Designing a nanobody against a Serratia YmgB/AriR family protein

The target was a biofilm development regulator of the YmgB/AriR family, from Serratia.

Target sequence: MNKRENIAIEISNYFSDTGITLKNEFELLGLIVAEMSQQDSPLSKKAIILKIYKRLEAEKKEELLFQYRKLLAFFL

Starting nanobody, numbered sequentially rather than by an antibody scheme: QVQLVESGGRLVQTGGSLRLSCAASGDTDSILIMGWFRQAPGKEREFVAAIRWSTGRTYYADSVAGRFTISRDNAKNTVALQMNSLKPEDTAIYYCAAFSRLSEDYFYVYWGQGTQVTVSS

A model of the two together, with the target as the first chain:
């Protein structure tokens, strides 16, 4: 339970200039849900997982990759 | 099916506080996550806050972290959003949302009708 000691300090220093927040995988889910829910229809688990994978492939920042993997595990 | 009814939106001054409430009814056992989104004029709907039903864990967008608090009410089928230190940029229609499981392979997002929050300068 020491993830906050080193990782948080390192990430905070790195990303202060980018404006990207890395603490919340459900903020990412919110973006995906808002995009998909514009249609009044059920959401496919497979389609959500594919959108997560697509964002994961494009992401270079390590903390965001961790958040995407946490979100993926929520659906598996 | 899940029905959501929001309340509490009104006009407040900058620096003020406001509490929104959302009551869920119907198939509430299917709810996995409940939360709030908002949409300002000319902008896309954006995530504000959520609470995971099974654990009570809360999640916030960075723009509201430290100022807003989501909580479950005593009825367990109600969530509230306490909004403190309000700013003009918080002006939006606030939507309650429930992310629900329909089956092994499908989910559904239920939306309320929205409640207007206006923060004057």
């Amino acid at each position: 339970m020491n993830k906050r000691e080193n990782i948080a300090i390192e990430i905070s220093n790195y990303f202060s200039d980018t404006g990207i927040t890395l603490k919340n995988e459900f903020e990412l889910l919110g973006l995906i849900v808002a995009e998909m829910s514009q249609q009044d229809s059920p959401l496919s688990k497979k389609a959500i997982i594919l959108k997560i994978y697509k964002r994961l492939e494009a992401e270079k920042k390590e903390e965001l990759l961790f958040q995407y993997r946490k979100l993926l595990a929520f659906f598996l | 099916q899940v029905q959501l009814v929001e309340s509490g939106g009104r006009l407040v001054q900058t620096g003020g506080s406001l509490r929104l409430s959302c009551a869920a009814s119907g198939d509430t056992d299917s709810i996995l996550i409940m939360g709030w989104f908002r949409q300002a004029p000319g902008k896309e709907r954006e995530f504000v806050a959520a609470i995971r039903w099974s654990t009570g864990r809360t999640y916030y967008a960075d723009s509201v972290a430290g100022r807003f608090t989501i909580s479950r009410d005593n009825a367990k089928n109600t969530v509230a959003l306490q909004m403190n230190s309000l700013k003009p940029e918080d002006t939006a229609i606030y939507y309650c949302a429930a992310f629900s499981r329909l089956s092994e392979d499908y989910f559904y997002v239920y939306w309320g009708q929205g409640t207007q929050v206006t923060v004057s300068s």

All structures and binding effects described here were predicted by computer, with none measured experimentally.

Round 1. The binder received three changes: tyrosine 59 to arginine in CDR2, and aspartate 105 to glutamate and phenylalanine 107 to lysine in CDR3. Tyr59 had rested against target Asn24 and Phe26. Asp105 and Phe107 had formed backbone hydrogen bonds with target Lys45 and Leu43, respectively, and Phe107 also touched target Lys45, Ile48 and Phe75. Predicted affinity was lower, so the starting design remained the parent sequence. The variant could not be placed reliably on the target. A lysine may have been unwelcome among hydrophobic groups and beside another lysine, but the three effects could not be separated.

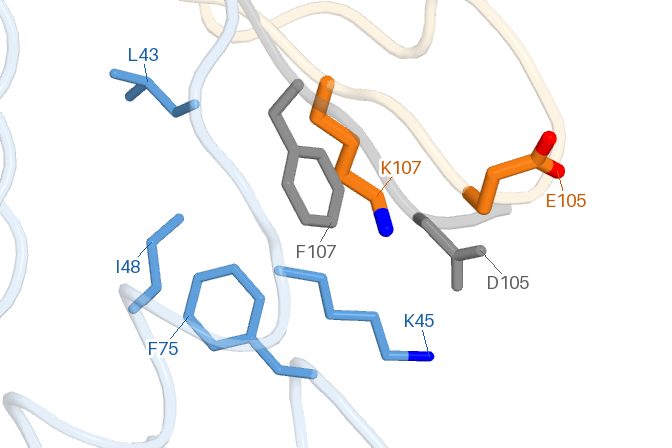
Phenylalanine 107 to lysine and aspartate 105 to glutamate, overlaid on the parent's pose, with old side chains in gray, new ones in orange, and target Leu43, Lys45, Ile48 and Phe75 in blue. Dashes in these pictures mark polar contacts in a single prediction; the text goes by what most predictions agree on, which may be fewer bonds.

Round 2. The change was phenylalanine 107 to tyrosine, at the CDR3 position lying against target Lys45, Ile48 and Phe75. Predicted affinity was much higher, and this became the parent sequence. Tyr107 kept those contacts and the backbone bond to target Leu43. Elsewhere, binder Leu32 reached target Phe74, binder Phe99 traded target Val33 for Leu29, and binder Arg101 approached the like-charged target Lys45. Tyrosine retains the aromatic ring and adds a hydroxyl, which may suit a partly polar site, although no new hydrogen bond appeared to explain so large a gain.

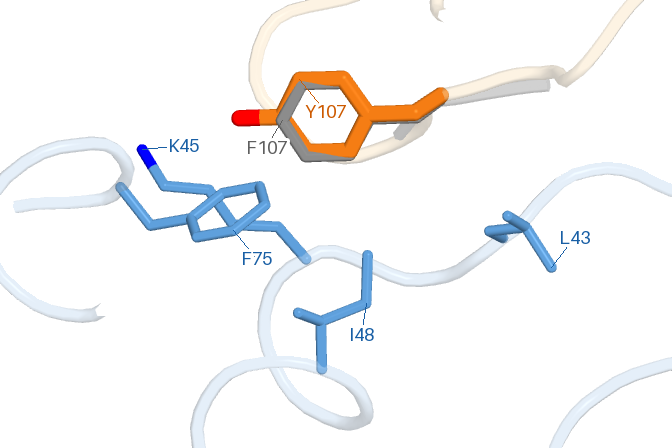
Phenylalanine 107 to tyrosine, with target Leu43, Lys45, Ile48 and Phe75.

Round 3. In CDR2, arginine 52 to leucine replaced a residue that touched both Phe26 and Phe74 of the target. The result was much lower predicted affinity, and the change was dropped. Leu52 reached only Phe26, binder Leu32 also lost target Phe74, and binder Phe99 shifted its contacts. Arginine's long chain probably spanned the two rings in a way that shorter, branched leucine could not, despite being more hydrophobic.

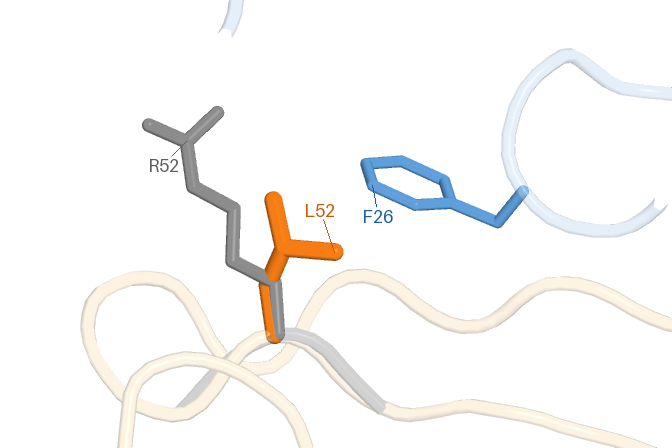
Arginine 52 to leucine beside target Phe26, with the parent overlaid on the variant's pose.

Round 4. This round combined arginine 52 to lysine, tyrosine 107 to phenylalanine and tyrosine 108 to isoleucine. On the target, Arg52 had contacted Phe26 and Phe74, Tyr107 had met Leu43, Lys45, Ile48 and Phe75, and Tyr108 had covered loop residues Asp40, Ser41 and Pro42. Predicted affinity came out far lower, and the parent sequence stayed. No dependable complex emerged. Undoing the gain from round 2 was a likely contributor, though its share was unknown.

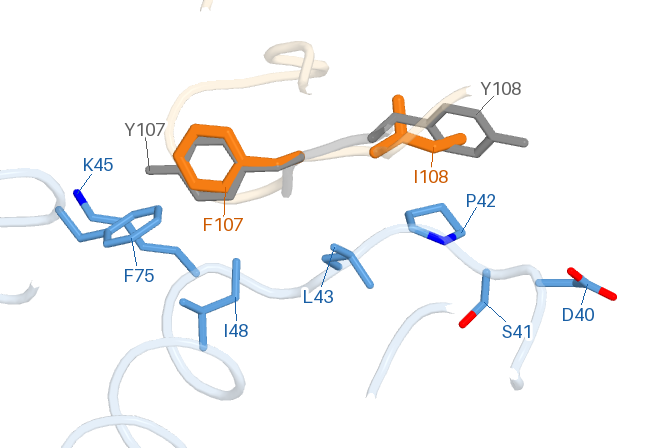
Tyrosine 107 to phenylalanine and tyrosine 108 to isoleucine, with target Asp40 through Leu43, Lys45, Ile48 and Phe75.

Round 5. Tyrosine 59 to glutamate came with two CDR3 changes, leucine 102 to glycine and glutamate 104 to aspartate. Tyr59 had leaned on target Asn24 and Phe26, Leu102 had touched target Pro42, and Glu104 had only grazed target Lys45. The set was discarded with much lower predicted affinity. Its binding orientation was uncertain. A negative charge near target Glu25 or a more flexible CDR3 could each have hurt, but neither was tested separately.

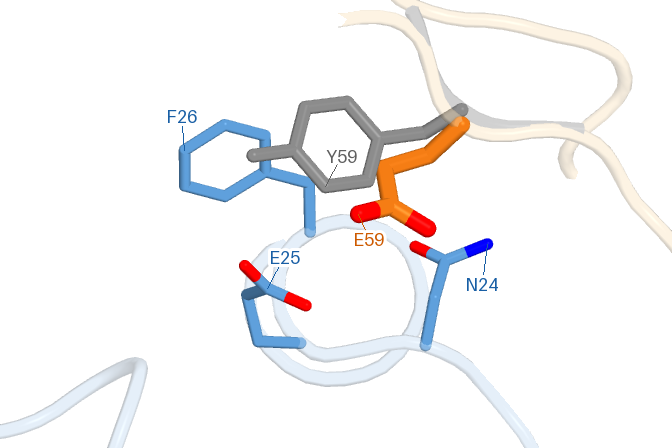
Tyrosine 59 to glutamate, overlaid on the parent's pose, with target Asn24, Glu25 and Phe26.

Round 6. Tyrosine 108 to leucine altered the CDR3 residue lying across target Asp40, Ser41 and Pro42. Predicted affinity was lower, so tyrosine stayed. Leu108 kept only the contact with Pro42. A purely hydrophobic side chain may have been a poor neighbor for the polar aspartate and serine of this target loop.

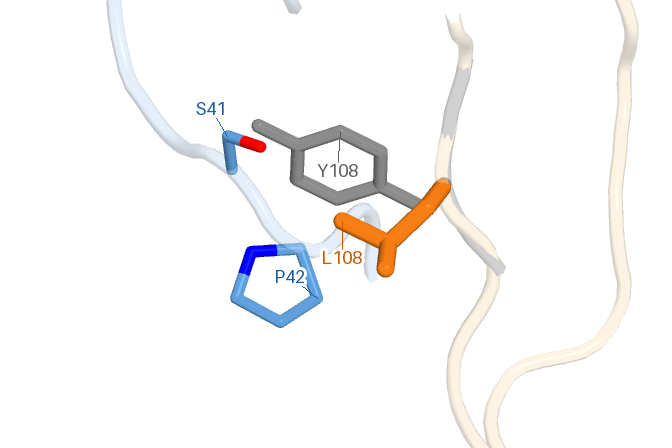
Tyrosine 108 to leucine near target Ser41 and Pro42, with the parent overlaid on the variant's pose.

Round 7. Tyrosine 59 to arginine was tried alone, replacing the ring next to target Asn24 and Phe26. This gave higher predicted affinity and was carried forward alongside Tyr107. Arg59 kept both contacts and added a salt bridge to target Glu25. It also sat near the positive target Lys70, while binder Arg57 no longer did. Binder Ala50 now met target Phe26, and binder Phe99 gained target Ile48 and Phe74. The salt bridge and added packing probably accounted for the gain, which also suggested that the loss in round 1 involved the other changes.

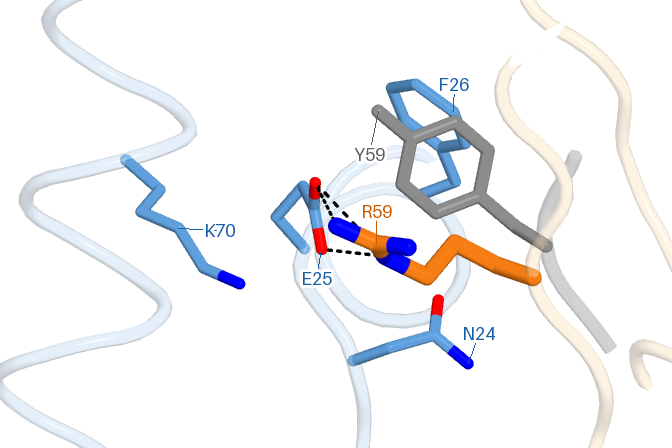
Tyrosine 59 to arginine, with target Asn24, Glu25, Phe26 and Lys70.

Round 8. Next came tyrosine 108 to glutamine. In this parent sequence, Tyr108 lay along target Asp40, Ser41 and Pro42 and hydrogen-bonded to Asp40. Predicted affinity was essentially unchanged, and the change was not adopted. Gln108 only brushed those residues, so the ring's contacts seemed dispensable. Compared with leucine in round 6, this hinted that polarity mattered more than packing here, although the parents differed.

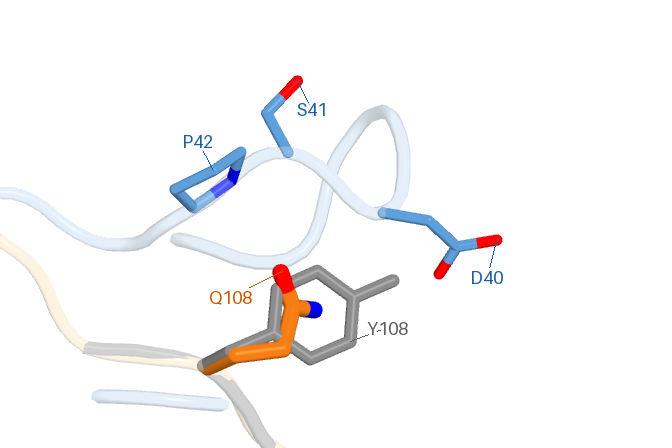
Tyrosine 108 to glutamine, with target Asp40, Ser41 and Pro42.

Round 9. Alanine 50 to leucine enlarged a CDR2 residue that sat against target Phe26. Predicted affinity was far lower, and alanine was retained. There was no trustworthy model of the new contacts. Since even a methyl group reached the target's ring, leucine probably needed more room than was available.

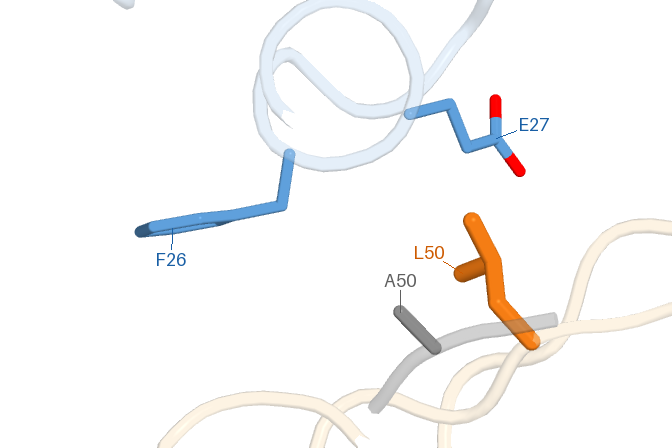
Alanine 50 to leucine, with target Phe26 and Glu27.

Round 10. In CDR1, leucine 32 to proline replaced a residue touching target Phe74. The variant had much lower predicted affinity and was set aside. Its position on the target was unresolved. Proline restricts the backbone and lacks an amide hydrogen, so it may have distorted the loop, including neighboring Ile33, which contacted target Phe26 and Phe74.

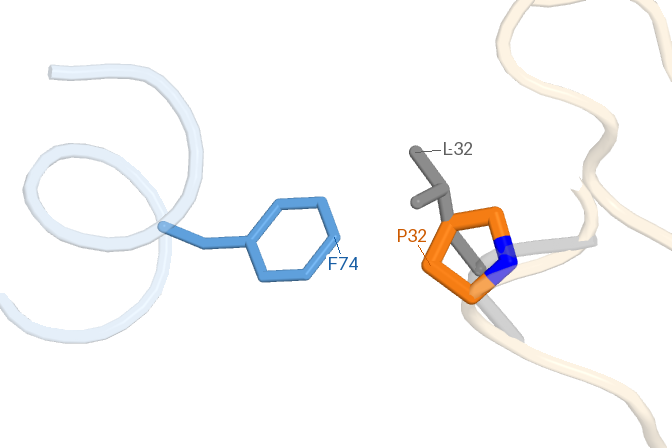
Leucine 32 to proline, overlaid on the parent's pose, with target Phe74.

Round 11. The change was arginine 59 to glycine, where the old side chain had touched target Asn24 and Phe26 and paired with target Glu25. Predicted affinity ended up much lower, so Arg59 stayed. Gly59 made only glancing contact with Asn24 and Phe26, and binder Phe99 lost target Leu29 and Phe74. Binder Arg57 took over the salt bridge and touched target Phe26, and framework Phe37 met target Gly30, but these did not compensate. Position 59 therefore seemed to supply useful bulk as well as charge.

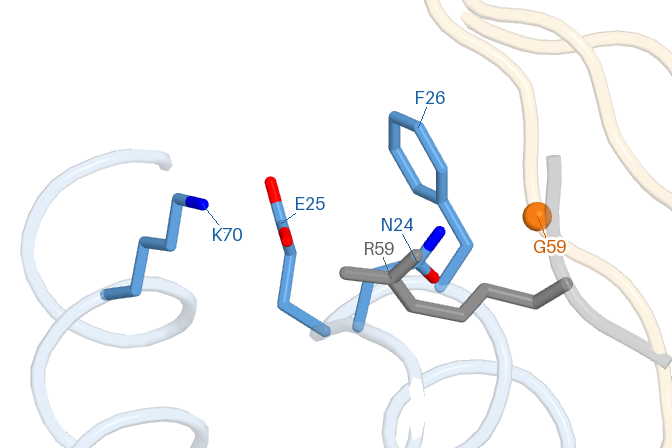
Arginine 59 to glycine, with target Asn24, Glu25, Phe26 and Lys70.

Round 12. Valine 109 to glycine affected the end of CDR3, where the valine rested on target Val33. With lower predicted affinity, the variant did not replace the parent sequence. Gly109 lost that contact and only skimmed target Leu43. The cost may have come from reduced hydrophobic contact, a looser backbone or both.

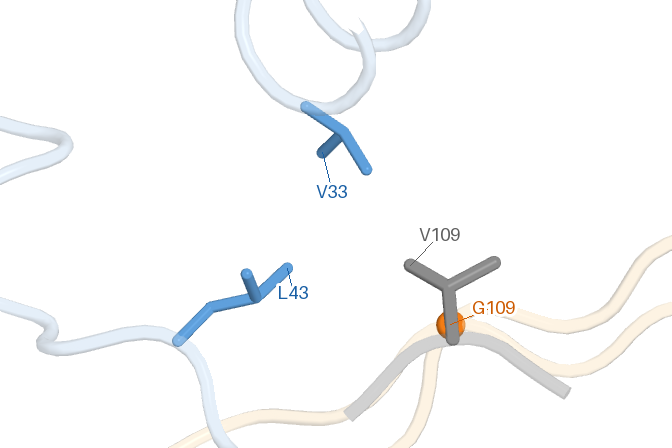
Valine 109 to glycine, with target Val33 and Leu43.

Round 13. Isoleucine 33 to leucine in CDR1 was combined with leucine 102 to phenylalanine and tyrosine 108 to glutamine in CDR3. Ile33 had touched target Phe26 and Phe74, Leu102 target Pro42, and Tyr108 target Asp40 through Pro42. Predicted affinity was higher, and all three entered the parent sequence. Leu33 kept both aromatic partners, Phe102 had no consistent contact, and Gln108 just grazed target Leu43. Binder Leu32, Phe99 and Val109 lost target Phe74, Ile48 and Val33, respectively. These contacts did not explain the gain. Gln108 alone had been neutral, and no single change could be credited.

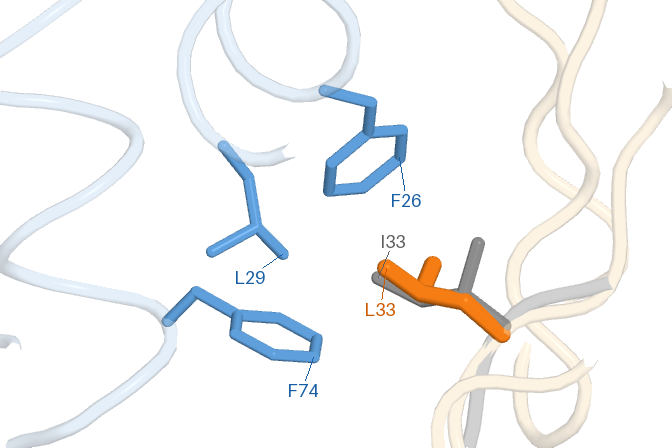
Isoleucine 33 to leucine, with target Phe26, Leu29 and Phe74.

Round 14. The changes were leucine 33 to arginine, arginine 59 to asparagine and aspartate 105 to asparagine. Leu33 had contacted target Phe26 and Phe74, Arg59 had lain along target Asn24 through Phe26, and Asp105 had shared a backbone hydrogen bond with target Lys45. Together they gave far lower predicted affinity, and none was kept. No reliable arrangement was found. Putting a charge into the aromatic patch and giving up the salt bridge to target Glu25 were both plausible causes.

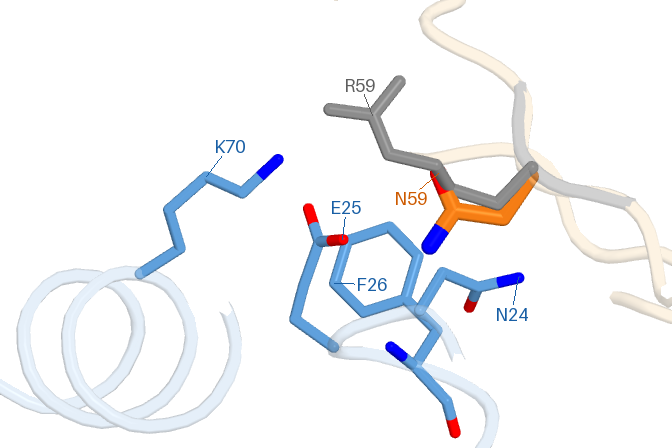
Arginine 59 to asparagine, overlaid on the parent's pose, with target Asn24, Glu25, Phe26 and Lys70.

Round 15. Arginine 52 to lysine was tested by itself, at the position spanning target Phe26 and Phe74. Predicted affinity held about level, and the parent sequence kept arginine. Lys52 reached both rings, suggesting that a long, flexible, positively charged side chain was sufficient. That made this change a less likely cause of the loss in round 4.

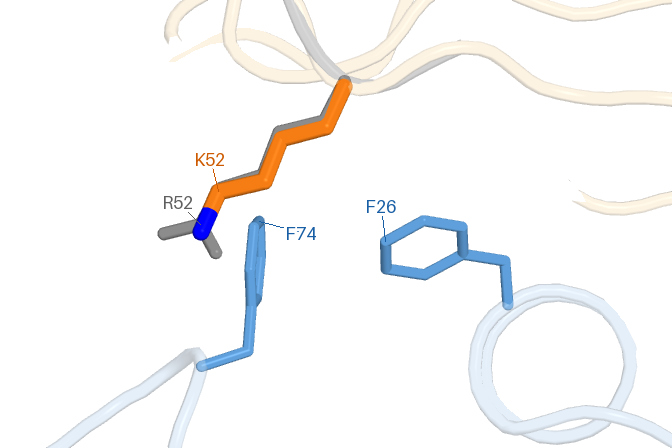
Arginine 52 to lysine, with target Phe26 and Phe74.

Round 16. Phenylalanine 99 to isoleucine replaced a CDR3 ring nestled against target Leu29, Phe74 and Phe75. Much lower predicted affinity left the parent sequence in place. The complex was too uncertain to interpret. Isoleucine is hydrophobic too, but its shorter, branched shape probably could not fill the space occupied by a flat ring.

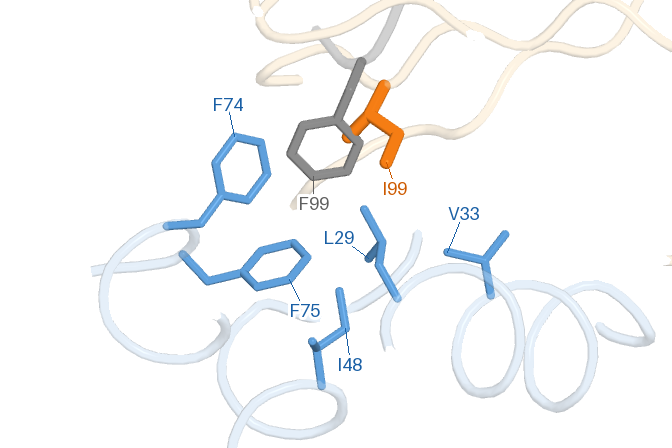
Phenylalanine 99 to isoleucine, with target Leu29, Val33, Ile48, Phe74 and Phe75.

Round 17. Alanine 50 to aspartate changed the small CDR2 residue facing target Phe26. Predicted affinity was much lower, and the change was rejected. The modelling settled on no clear binding mode. Aspartate likely crowded the site and brought a charge that would be costly to bury against an aromatic ring.

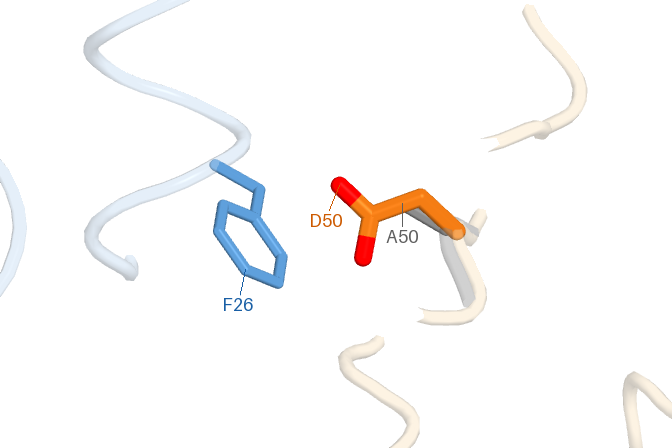
Alanine 50 to aspartate, overlaid on the parent's pose, with target Phe26.

Round 18. Arginine 52 to serine revisited the binder's contact with target Phe26 and Phe74. This left predicted affinity far lower, and arginine remained. Ser52 made no lasting contact with the target. Binder Asp62 lost its packing against target Thr21 and binder Phe99 lost target Phe74, although binder Val109 regained target Val33. Together with the leucine and lysine results, this pointed to a need for length at position 52, and perhaps for positive charge.

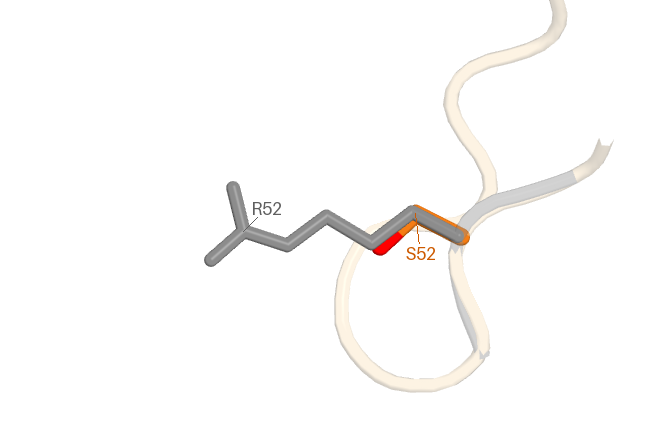
Arginine 52 to serine, with the parent overlaid on the variant's pose.

Round 19. Alanine 50 to leucine was tried again, now in the parent sequence from round 13, where Ala50 still touched target Phe26. Once more predicted affinity was much lower, and alanine stayed. The binder could not be positioned with any certainty. The same result in two backgrounds supported the inference that space here was tight.

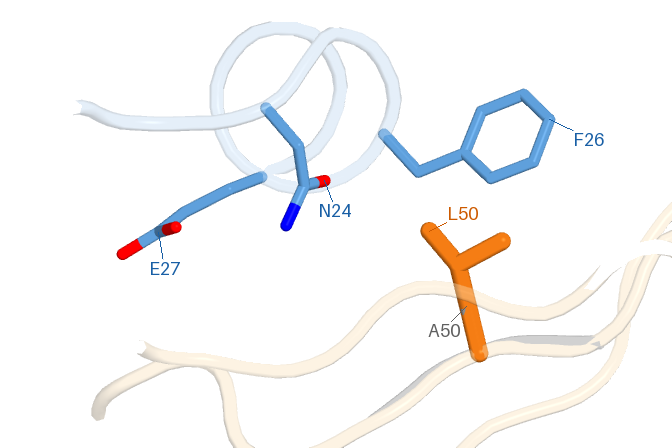
Alanine 50 to leucine, overlaid on the parent's pose, with target Asn24, Phe26 and Glu27.

The best design was the one from round 13, with a confidently modelled interface and much higher predicted affinity than the start. It carried isoleucine 33 to leucine, tyrosine 59 to arginine, leucine 102 to phenylalanine, phenylalanine 107 to tyrosine and tyrosine 108 to glutamine.

Final sequence: QVQLVESGGRLVQTGGSLRLSCAASGDTDSILLMGWFRQAPGKEREFVAAIRWSTGRTRYADSVAGRFTISRDNAKNTVALQMNSLKPEDTAIYYCAAFSRFSEDYYQVYWGQGTQVTVSS

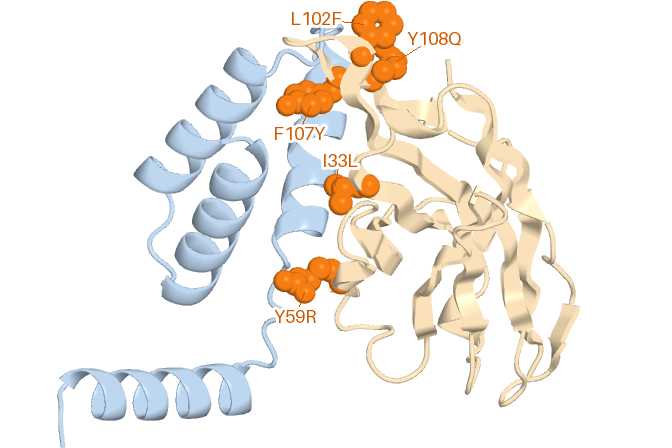
The final complex, with the target in pale blue, the binder in pale orange and the side chains that differ from the start as orange spheres.

The predictions favored a binder that fitted closely around the target's hydrophobic patch of Phe26, Leu29, Phe74 and Phe75. On the binder, that meant an aliphatic residue at 33, a small alanine at 50, a long arginine or lysine at 52, and an aromatic ring at 99. At one edge, binder Arg59 combined packing with a salt bridge to target Glu25. At the other, binder residues 105 and 107 made backbone hydrogen bonds with target Lys45 and Leu43, and tyrosine was strongly preferred to phenylalanine at 107. Framework Phe47, Tyr60 and Asp62 also contacted the target but were never varied.

The predictions argued against bulk or negative charge at binder position 50, shorter side chains at 52, loss of the ring at 99, proline at 32, and glycine at 59 or 109. Position 108 accepted tyrosine or polar glutamine, while leucine lowered predicted affinity. Even beside the aromatic patch, hydrophobicity alone was not enough, and the favored side chains were those whose length and shape appeared to match the available space.